# Designing a minibinder against a BLUF domain

A phenylalanine sits on a helix at the heart of this site, with leucines and a valine nearby and an aspartate and an arginine farther along the same helix. It belongs to a BLUF domain-containing protein from Roseococcus suduntuyensis.

Target sequence: MLHSLTYVSLATQADPDLLERQAHEIAAASSVRNRQDGLTGALAVGGGWFAQVLEGPAGILLATFDRLLRDRRHTDIRVIEFVPTVTRGFAGWSMACSGKMPPGLIAEAAAAYAAREAAGLCSTAVHGQSLCRAMLARIAPAEESLASLRVRVG

Starting binder, 70 residues long: MTKKELKKELDKFEKEFDEEFPEKAKKEIQKEFDAVEKSIKENDDIDELLAALLDLLLRTYRIEEKAEKQ

The predicted pose of the binder on its target:
Amino acid sequence: MLHSLTYVSLATQADPDLLERQAHEIAAASSVRNRQDGLTGALAVGGGWFAQVLEGPAGILLATFDRLLRDRRHTDIRVIEFVPTVTRGFAGWSMACSGKMPPGLIAEAAAAYAAREAAGLCSTAVHGQSLCRAMLARIAPAEESLASLRVRVG
Amino acid sequence: MTKKELKKELDKFEKEFDEEFPEKAKKEIQKEFDAVEKSIKENDDIDELLAALLDLLLRTYRIEEKAEKQ
């Protein structure tokens, strides 16, 4: 069964132009690994944060997430969504780079996670949908990306 | 994914923890692993167990991060 994992994390690179370049480099390197592991996804940056979506078998996602937790290029990792999915939203990309996103969008997801963690409730699914929708819009035709996002909300 | 596969993943992560985490944090992290192992034995909801494994990885990462900053 496929799962979708969405997380945001604080980038350790402080220079916005260097960070955007770094995001493209990370996406390219991740694409090679993800192709081998049967994963699809996308990476974006905004306001000093990364946003990443990964899709694939749950066991592979868990192993990949464990490696990502130890990557020194980010810290303060916040899982926005980890859910079963019927189809892949990023089926054509082992790791697309959505590039620079609006600064507030990723920050809102990170803030919503902090509020959820303090309250002990999960209410970040809307933010996960918004992030995926925005990331797809920057790399795919708008009609196709909207249809993919609706399937994943399930 | 089956309970056997989930147990294999838990054991793999536990071995990784033993190799990488500071000695001070090992007892705290071991309690977390033991709780998830108990859940695997007692709970049949695979999706719930998968969520527990993800949360375990995140919690162990945070314990390690806090210990390294001190």

All structures and binding changes here are computed, not measured in the lab.

The binder lays its third helix across that phenylalanine, the target's Phe65, while its first helix meets the target's Leu62 and Asp66. Each round makes substitutions in the binder and compares the result with the baseline, the best design so far.

## Round 1

Will the target be bound less tightly after Leu54Glu/Glu64Ala? No, about equally tightly, the prediction says, so the baseline stays.

The binder's Leu54 nestles among the target's Leu62, Phe65, Val79 and Phe82. Glutamate keeps all but Leu62, perhaps because its carbon stem can stand in for leucine. Ala64 gives up a salt bridge to the target's Arg70, with no apparent cost to the pair.

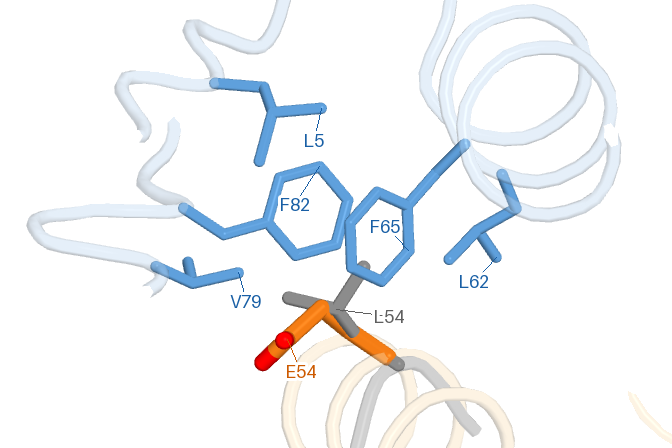
Leu54Glu beside the target's Leu62, Phe65, Val79 and Phe82, with the old side chain gray, the new one orange and target residues blue. In every panel, a dashed line is a polar contact in that particular model; a bond that most other predictions lack is treated as absent in the text.

## Round 2

Consider Leu54Trp/Arg62Tyr. Does it raise, lower or preserve predicted binding? It lowers it sharply, and the binder can no longer be placed reliably.

The binder's Arg62 had hydrogen-bonded to the target's Ile77 backbone and Tyr113, and paired with Glu117. Tyrosine lacks that charge, while tryptophan may be too bulky for the hollow around position 54. Either could be responsible.

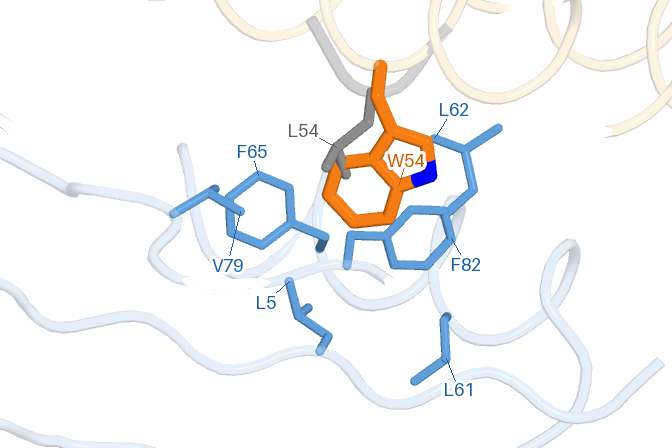
Leu54Trp among the target's Leu5, Leu62, Phe65, Val79 and Phe82.

## Round 3

What is Glu9Asp/Leu50Arg/Leu54Met likely to do to binding? Likely diminish it greatly, again leaving no trustworthy model of the complex.

The binder's Glu9 had no lasting contact, and methionine is a mild replacement for leucine. Suspicion falls on Arg50, a long, charged side chain where leucine rested against the target's small Ala58, though this round cannot single it out.

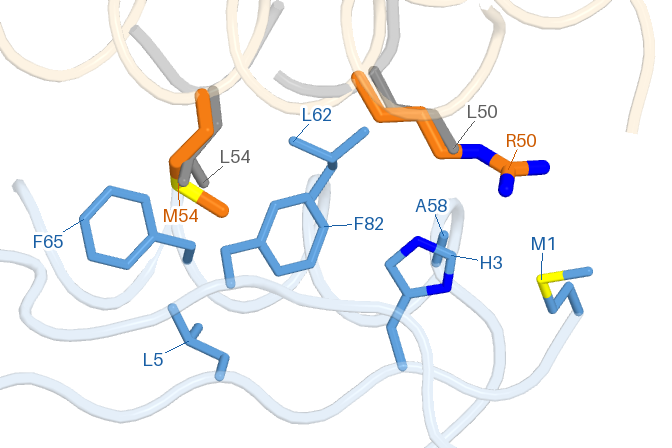
Leu54Met and Leu50Arg near the target's Ala58, Leu62, Phe65 and Phe82.

## Round 4

In short, what is the expected effect of Asp47Asn? It is expected to enhance binding, and this design becomes the baseline.

Asparagine keeps aspartate's contact with the target's Pro84 and adds a hydrogen bond to His3, while the binder's Leu54 now also reaches the target's Leu5. A neutral amide of the same size plausibly suits this partly nonpolar edge better than a charge.

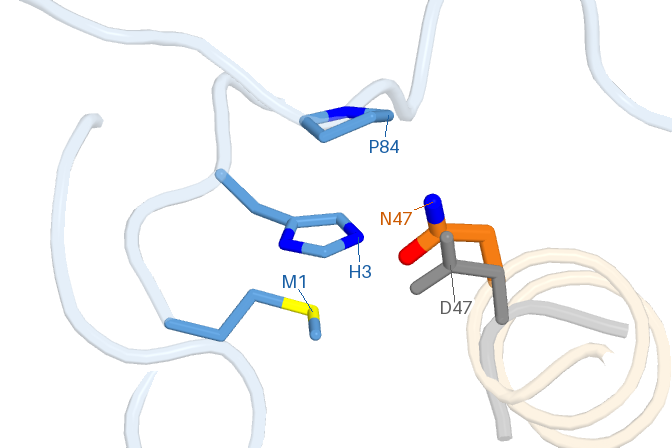
Asp47Asn beside the target's Met1, His3 and Pro84.

## Round 5

And the verdict on Asp55Asn/Leu58Trp/Glu64Asp? Detrimental to predicted binding, so we keep the baseline.

Positions 55 and 64 make no persistent contact before or after; the Glu64 salt bridge is already absent from this baseline. Trp58 trades leucine's contact with the target's Val79 for Phe65 and a hydrogen bond to the Ile77 backbone. Meanwhile the binder's Asn47 loses the target's His3, and Arg62 loses Glu117. The large ring may be nudging the helix aside.

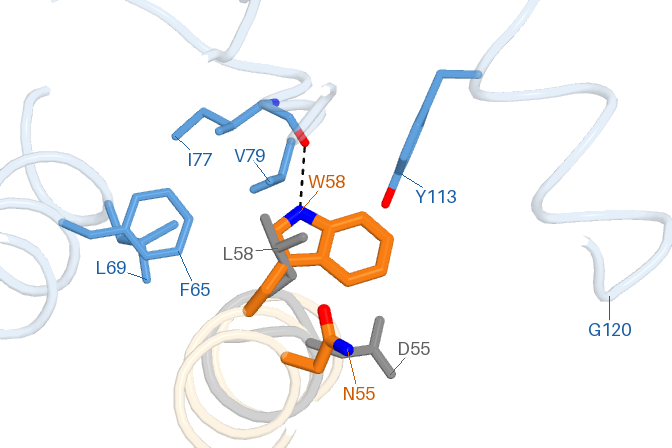
Leu58Trp and Asp55Asn with the target's Phe65, Ile77, Val79 and Tyr113.

## Round 6

Will the target be held less tightly after Leu57Phe? Yes, less tightly in the prediction, and the leucine stays.

Like leucine, Phe57 lies against the target's Phe65 and Asp66. It also reaches Leu62, but the binder's Leu53 loses its own contact there. The ring seems to displace a neighbor instead of filling empty space.

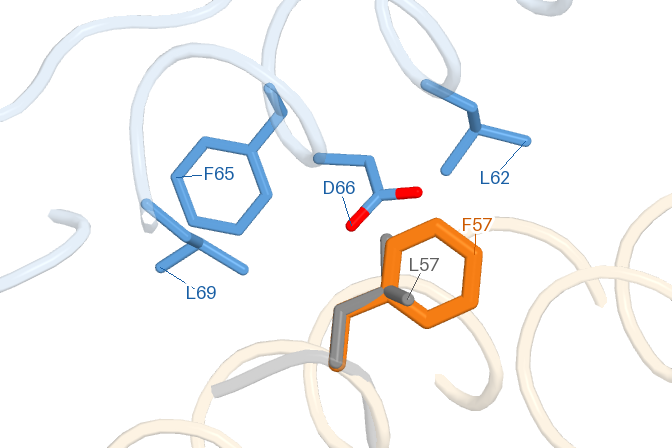
Leu57Phe against the target's Leu62, Phe65, Asp66 and Leu69.

## Round 7

Consider Leu54Lys. Does predicted binding rise, fall or hold? It holds, and the baseline is unchanged.

Lysine keeps the target's Leu62, Phe65, Val79 and Phe82, dropping Leu5. Elsewhere, the binder's Phe13 and Leu57 gain the target's Ala63 and Leu62, respectively, while the bonds to His3 and Glu117 disappear. With both charges now tolerated at position 54, we can infer that a flexible stem covers this patch while its tip escapes toward water.

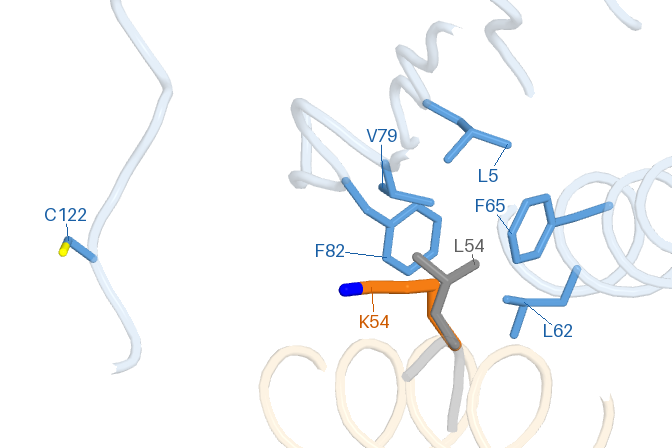
Leu54Lys among the target's Leu5, Leu62, Phe65, Val79 and Phe82.

## Round 8

What will Asn47Thr/Leu54Ile likely do to binding? Likely weaken it severely, and the design is set aside.

The modelled binder shifts position. Thr47 no longer meets the target's His3 or Pro84, and Ile54 loses leucine's entire hydrophobic cluster. Both newcomers branch close to the backbone, which may fit poorly on this helix face, but their effects cannot be separated.

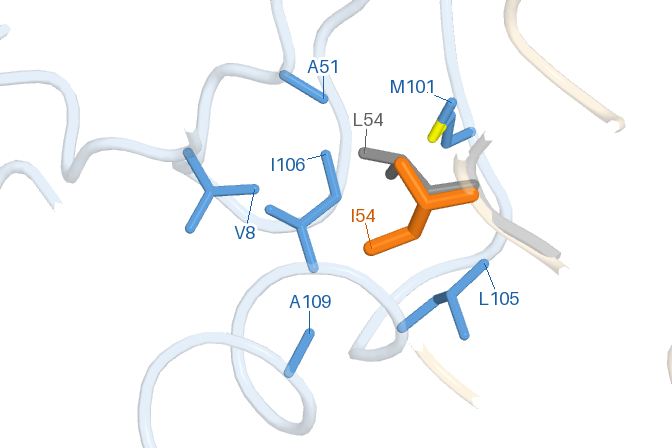
Leu54Ile, with the old binder laid onto the new pose, near the target's Val8, Met101, Leu105 and Ile106.

## Round 9

Briefly, what should we expect from Asn47Gln/Leu58Phe? Binding is expected to fall steeply, with no dependable placement for the binder.

Glutamine lengthens the side chain that fitted by the target's His3 and Pro84, and phenylalanine enlarges the one touching Val79. Both aromatics tried at position 58 belong to losing designs, which suggests limited room, although neither is tested alone.

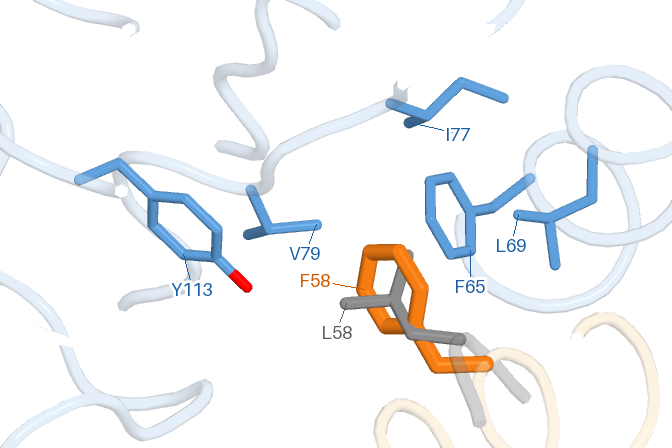
Leu58Phe near the target's Phe65, Ile77, Val79 and Tyr113.

## Round 10

What is the verdict on Glu64Val/Glu68Lys? Beneficial, by prediction, and both substitutions enter the baseline.

The contacts do not explain it. Neither new residue touches the target consistently, Glu68's salt bridge to the target's Arg72 is gone, and the binder's Asn47 loses its hydrogen bond to His3. That bond is evidently dispensable, so the gain in round 4 may owe more to removing a charge.

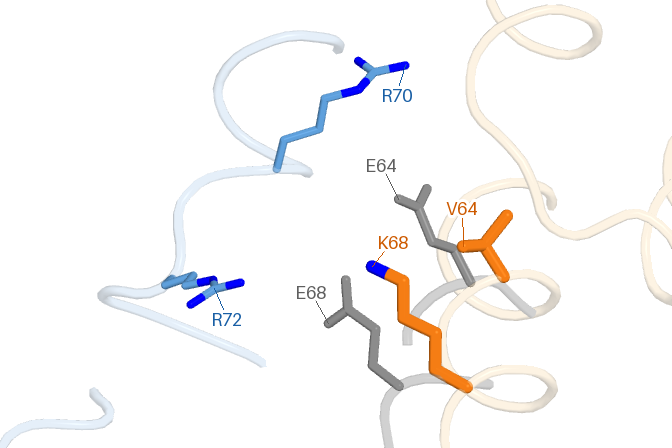
Glu68Lys and Glu64Val near the target's Arg70 and Arg72.

## Round 11

Will the grip on the target loosen after Glu16Lys/Leu53Ile/Tyr61His? No, it is predicted to tighten, and all three are carried forward.

The binder's Glu16 paired with the target's Arg70 but sat close to the like-charged Asp66. Lysine turns that repulsion into a salt bridge with Asp66. His61 keeps tyrosine's contact with the target's Leu69 and adds a hydrogen bond to its backbone. Ile53 still touches the target's Leu62, and the binder's Phe13 gains Ala63. The charge reversal is an attractive explanation, but the credit belongs to the set.

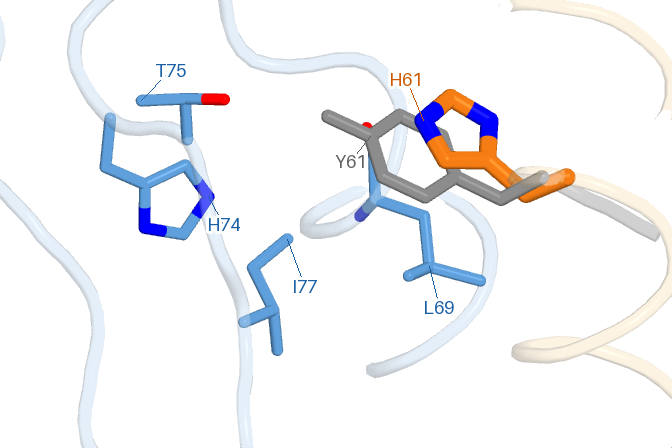
Tyr61His beside the target's Leu69, His74, Thr75 and Ile77.

## Round 12

Consider Leu57Arg. Does it raise, lower or preserve binding in the model? It lowers it, so Leu57 remains.

Arginine keeps the target's Phe65, reaches Leu62 and forms a salt bridge with Asp66. The binder's Phe17 also settles against Asp66 and Arg70, and its Arg62 against Tyr113. Yet the binder's Phe13 loses the target's Leu62, Ala63 and Asp66. As in round 6, a larger residue at position 57 appears to crowd out a neighbor.

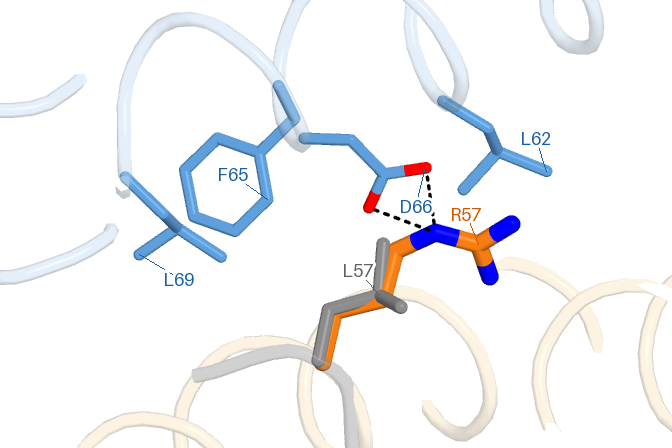
Leu57Arg against the target's Leu62, Phe65, Asp66 and Leu69.

## Round 13

What is Glu9Ile/Arg62Asn likely to do to binding? Likely next to nothing, and the baseline stands.

Ile9 only grazes the target's Leu62, where glutamate had no regular partner. Asn62 gives up arginine's bonds to the target's Ile77, Tyr113 and Glu117. That network may contribute little overall, perhaps because water competes for the same groups. Losing it is therefore unlikely to explain round 2 by itself.

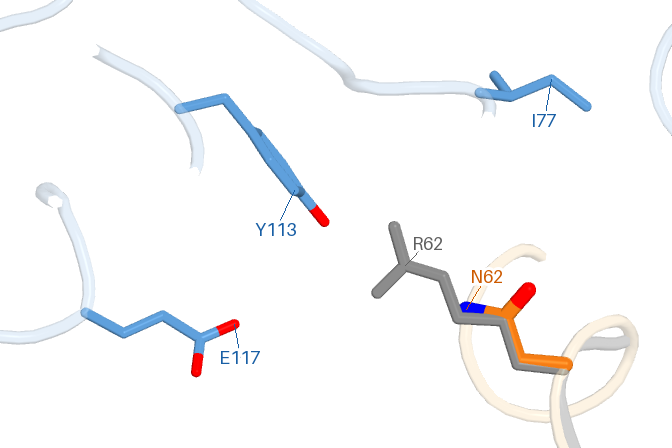
Arg62Asn with the target's Ile77, Tyr113 and Glu117.

## Round 14

What is the expected effect of Phe13Tyr/Gln30Lys/Arg62Asn? No real change in binding is expected, so none is adopted.

Tyr13 stays against the target's Leu62 and Asp66 and hydrogen-bonds to the backbone of Leu62 and Ala63. Position 30 remains out of contact, and Asn62 again sheds arginine's network. The hydroxyl's new bonds may merely repay the cost of taking it out of water.

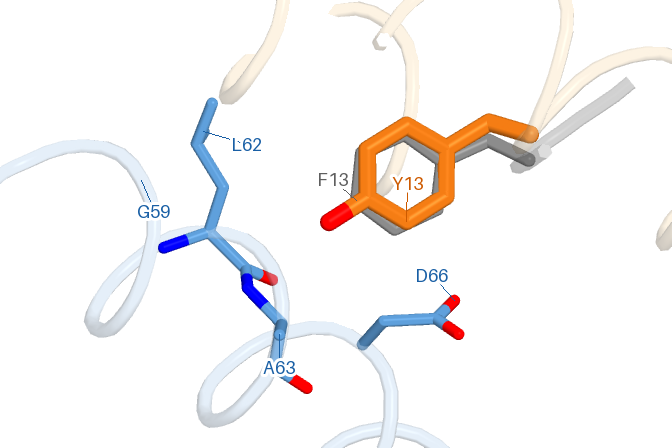
Phe13Tyr beside the target's Gly59, Leu62, Ala63 and Asp66.

## Round 15

Your verdict on Phe17Tyr/Phe21Tyr? Neutral for predicted binding, leaving the baseline in place.

The binder's Phe17 only brushed the target's Asp66 and Arg70, whereas tyrosine hydrogen-bonds to both. Position 21 has no stable contact with either ring. Those charged target residues already have partners on the binder, so another may add little.

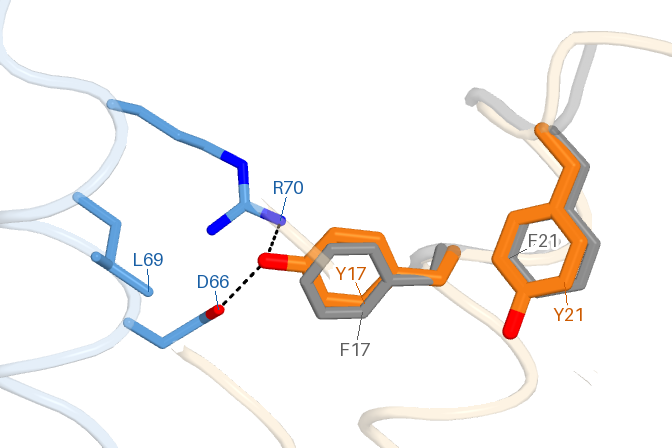
Phe17Tyr and Phe21Tyr near the target's Asp66, Leu69 and Arg70.

## Round 16

Will the target be bound less tightly after Phe13Tyr/Phe17Tyr/Thr60Ala? No, about as tightly by prediction, and we retain the baseline.

Tyr13 bonds to the target's Ala63 backbone, and Tyr17 again to Asp66 and Arg70. Position 60 stays clear of the target, while the binder's Leu57 loses Phe65. Once more, added hydrogen bonds bring no net predicted gain.

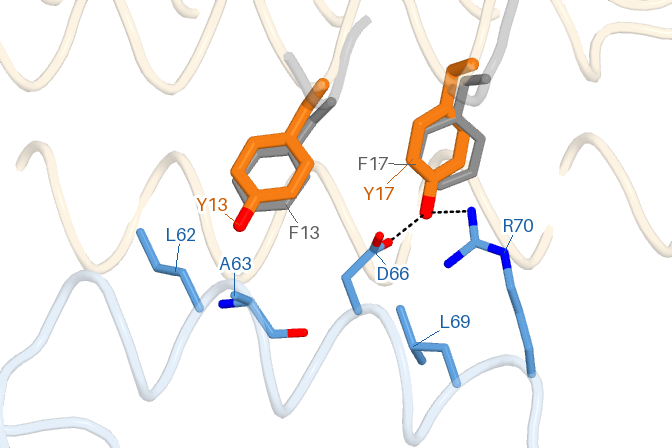
Phe13Tyr and Phe17Tyr with the target's Leu62, Ala63, Asp66 and Arg70.

## What the target wants

The best design is that of round 11, carrying Glu16Lys/Asp47Asn/Leu53Ile/Tyr61His/Glu64Val/Glu68Lys. It is predicted to bind far better than the start, with a confidently modelled interface.

Final sequence: MTKKELKKELDKFEKKFDEEFPEKAKKEIQKEFDAVEKSIKENDDINELLAAILDLLLRTHRIVEKAKKQ

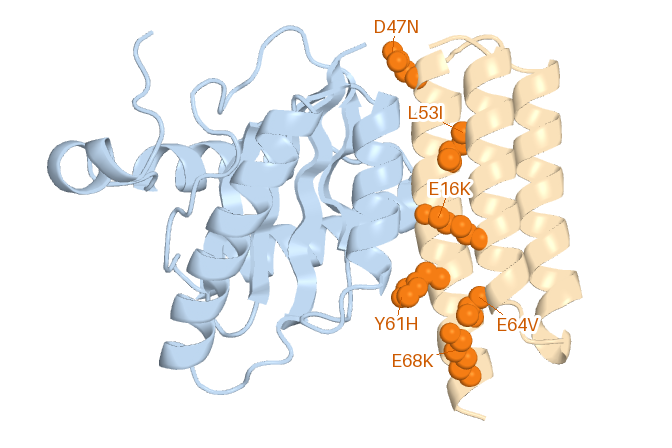
The final complex, with the target pale blue, the binder pale orange and side chains that differ from the start as orange spheres.

The predictions favor a core of medium-sized aliphatic side chains: the binder's Leu50, Ile53, Leu54, Leu57 and Leu58, covering the target from Ala58 across Leu62 and Phe65 to the neighboring strands. Position 54 also accepts lysine or glutamate. At position 13, phenylalanine or tyrosine covers the target's Leu62.

Around that core, they favor neutral Asn47 by the target's Pro84 and the combination that includes Lys16 facing Asp66 and His61 at the Leu69 backbone. The binder's Glu20 pairs with the target's Arg70. Val64 and Lys68 help together for unclear reasons, and the binder's Arg62 can give way to asparagine despite its polar network.

The predictions argue most directly against enlarging position 57. They also caution against aromatics at 58, tryptophan or isoleucine at 54, arginine at 50, tyrosine at 62, and threonine or glutamine at 47, all seen only in combinations. Above all, they favor preserving the fit of the core over adding polar bonds that disturb it.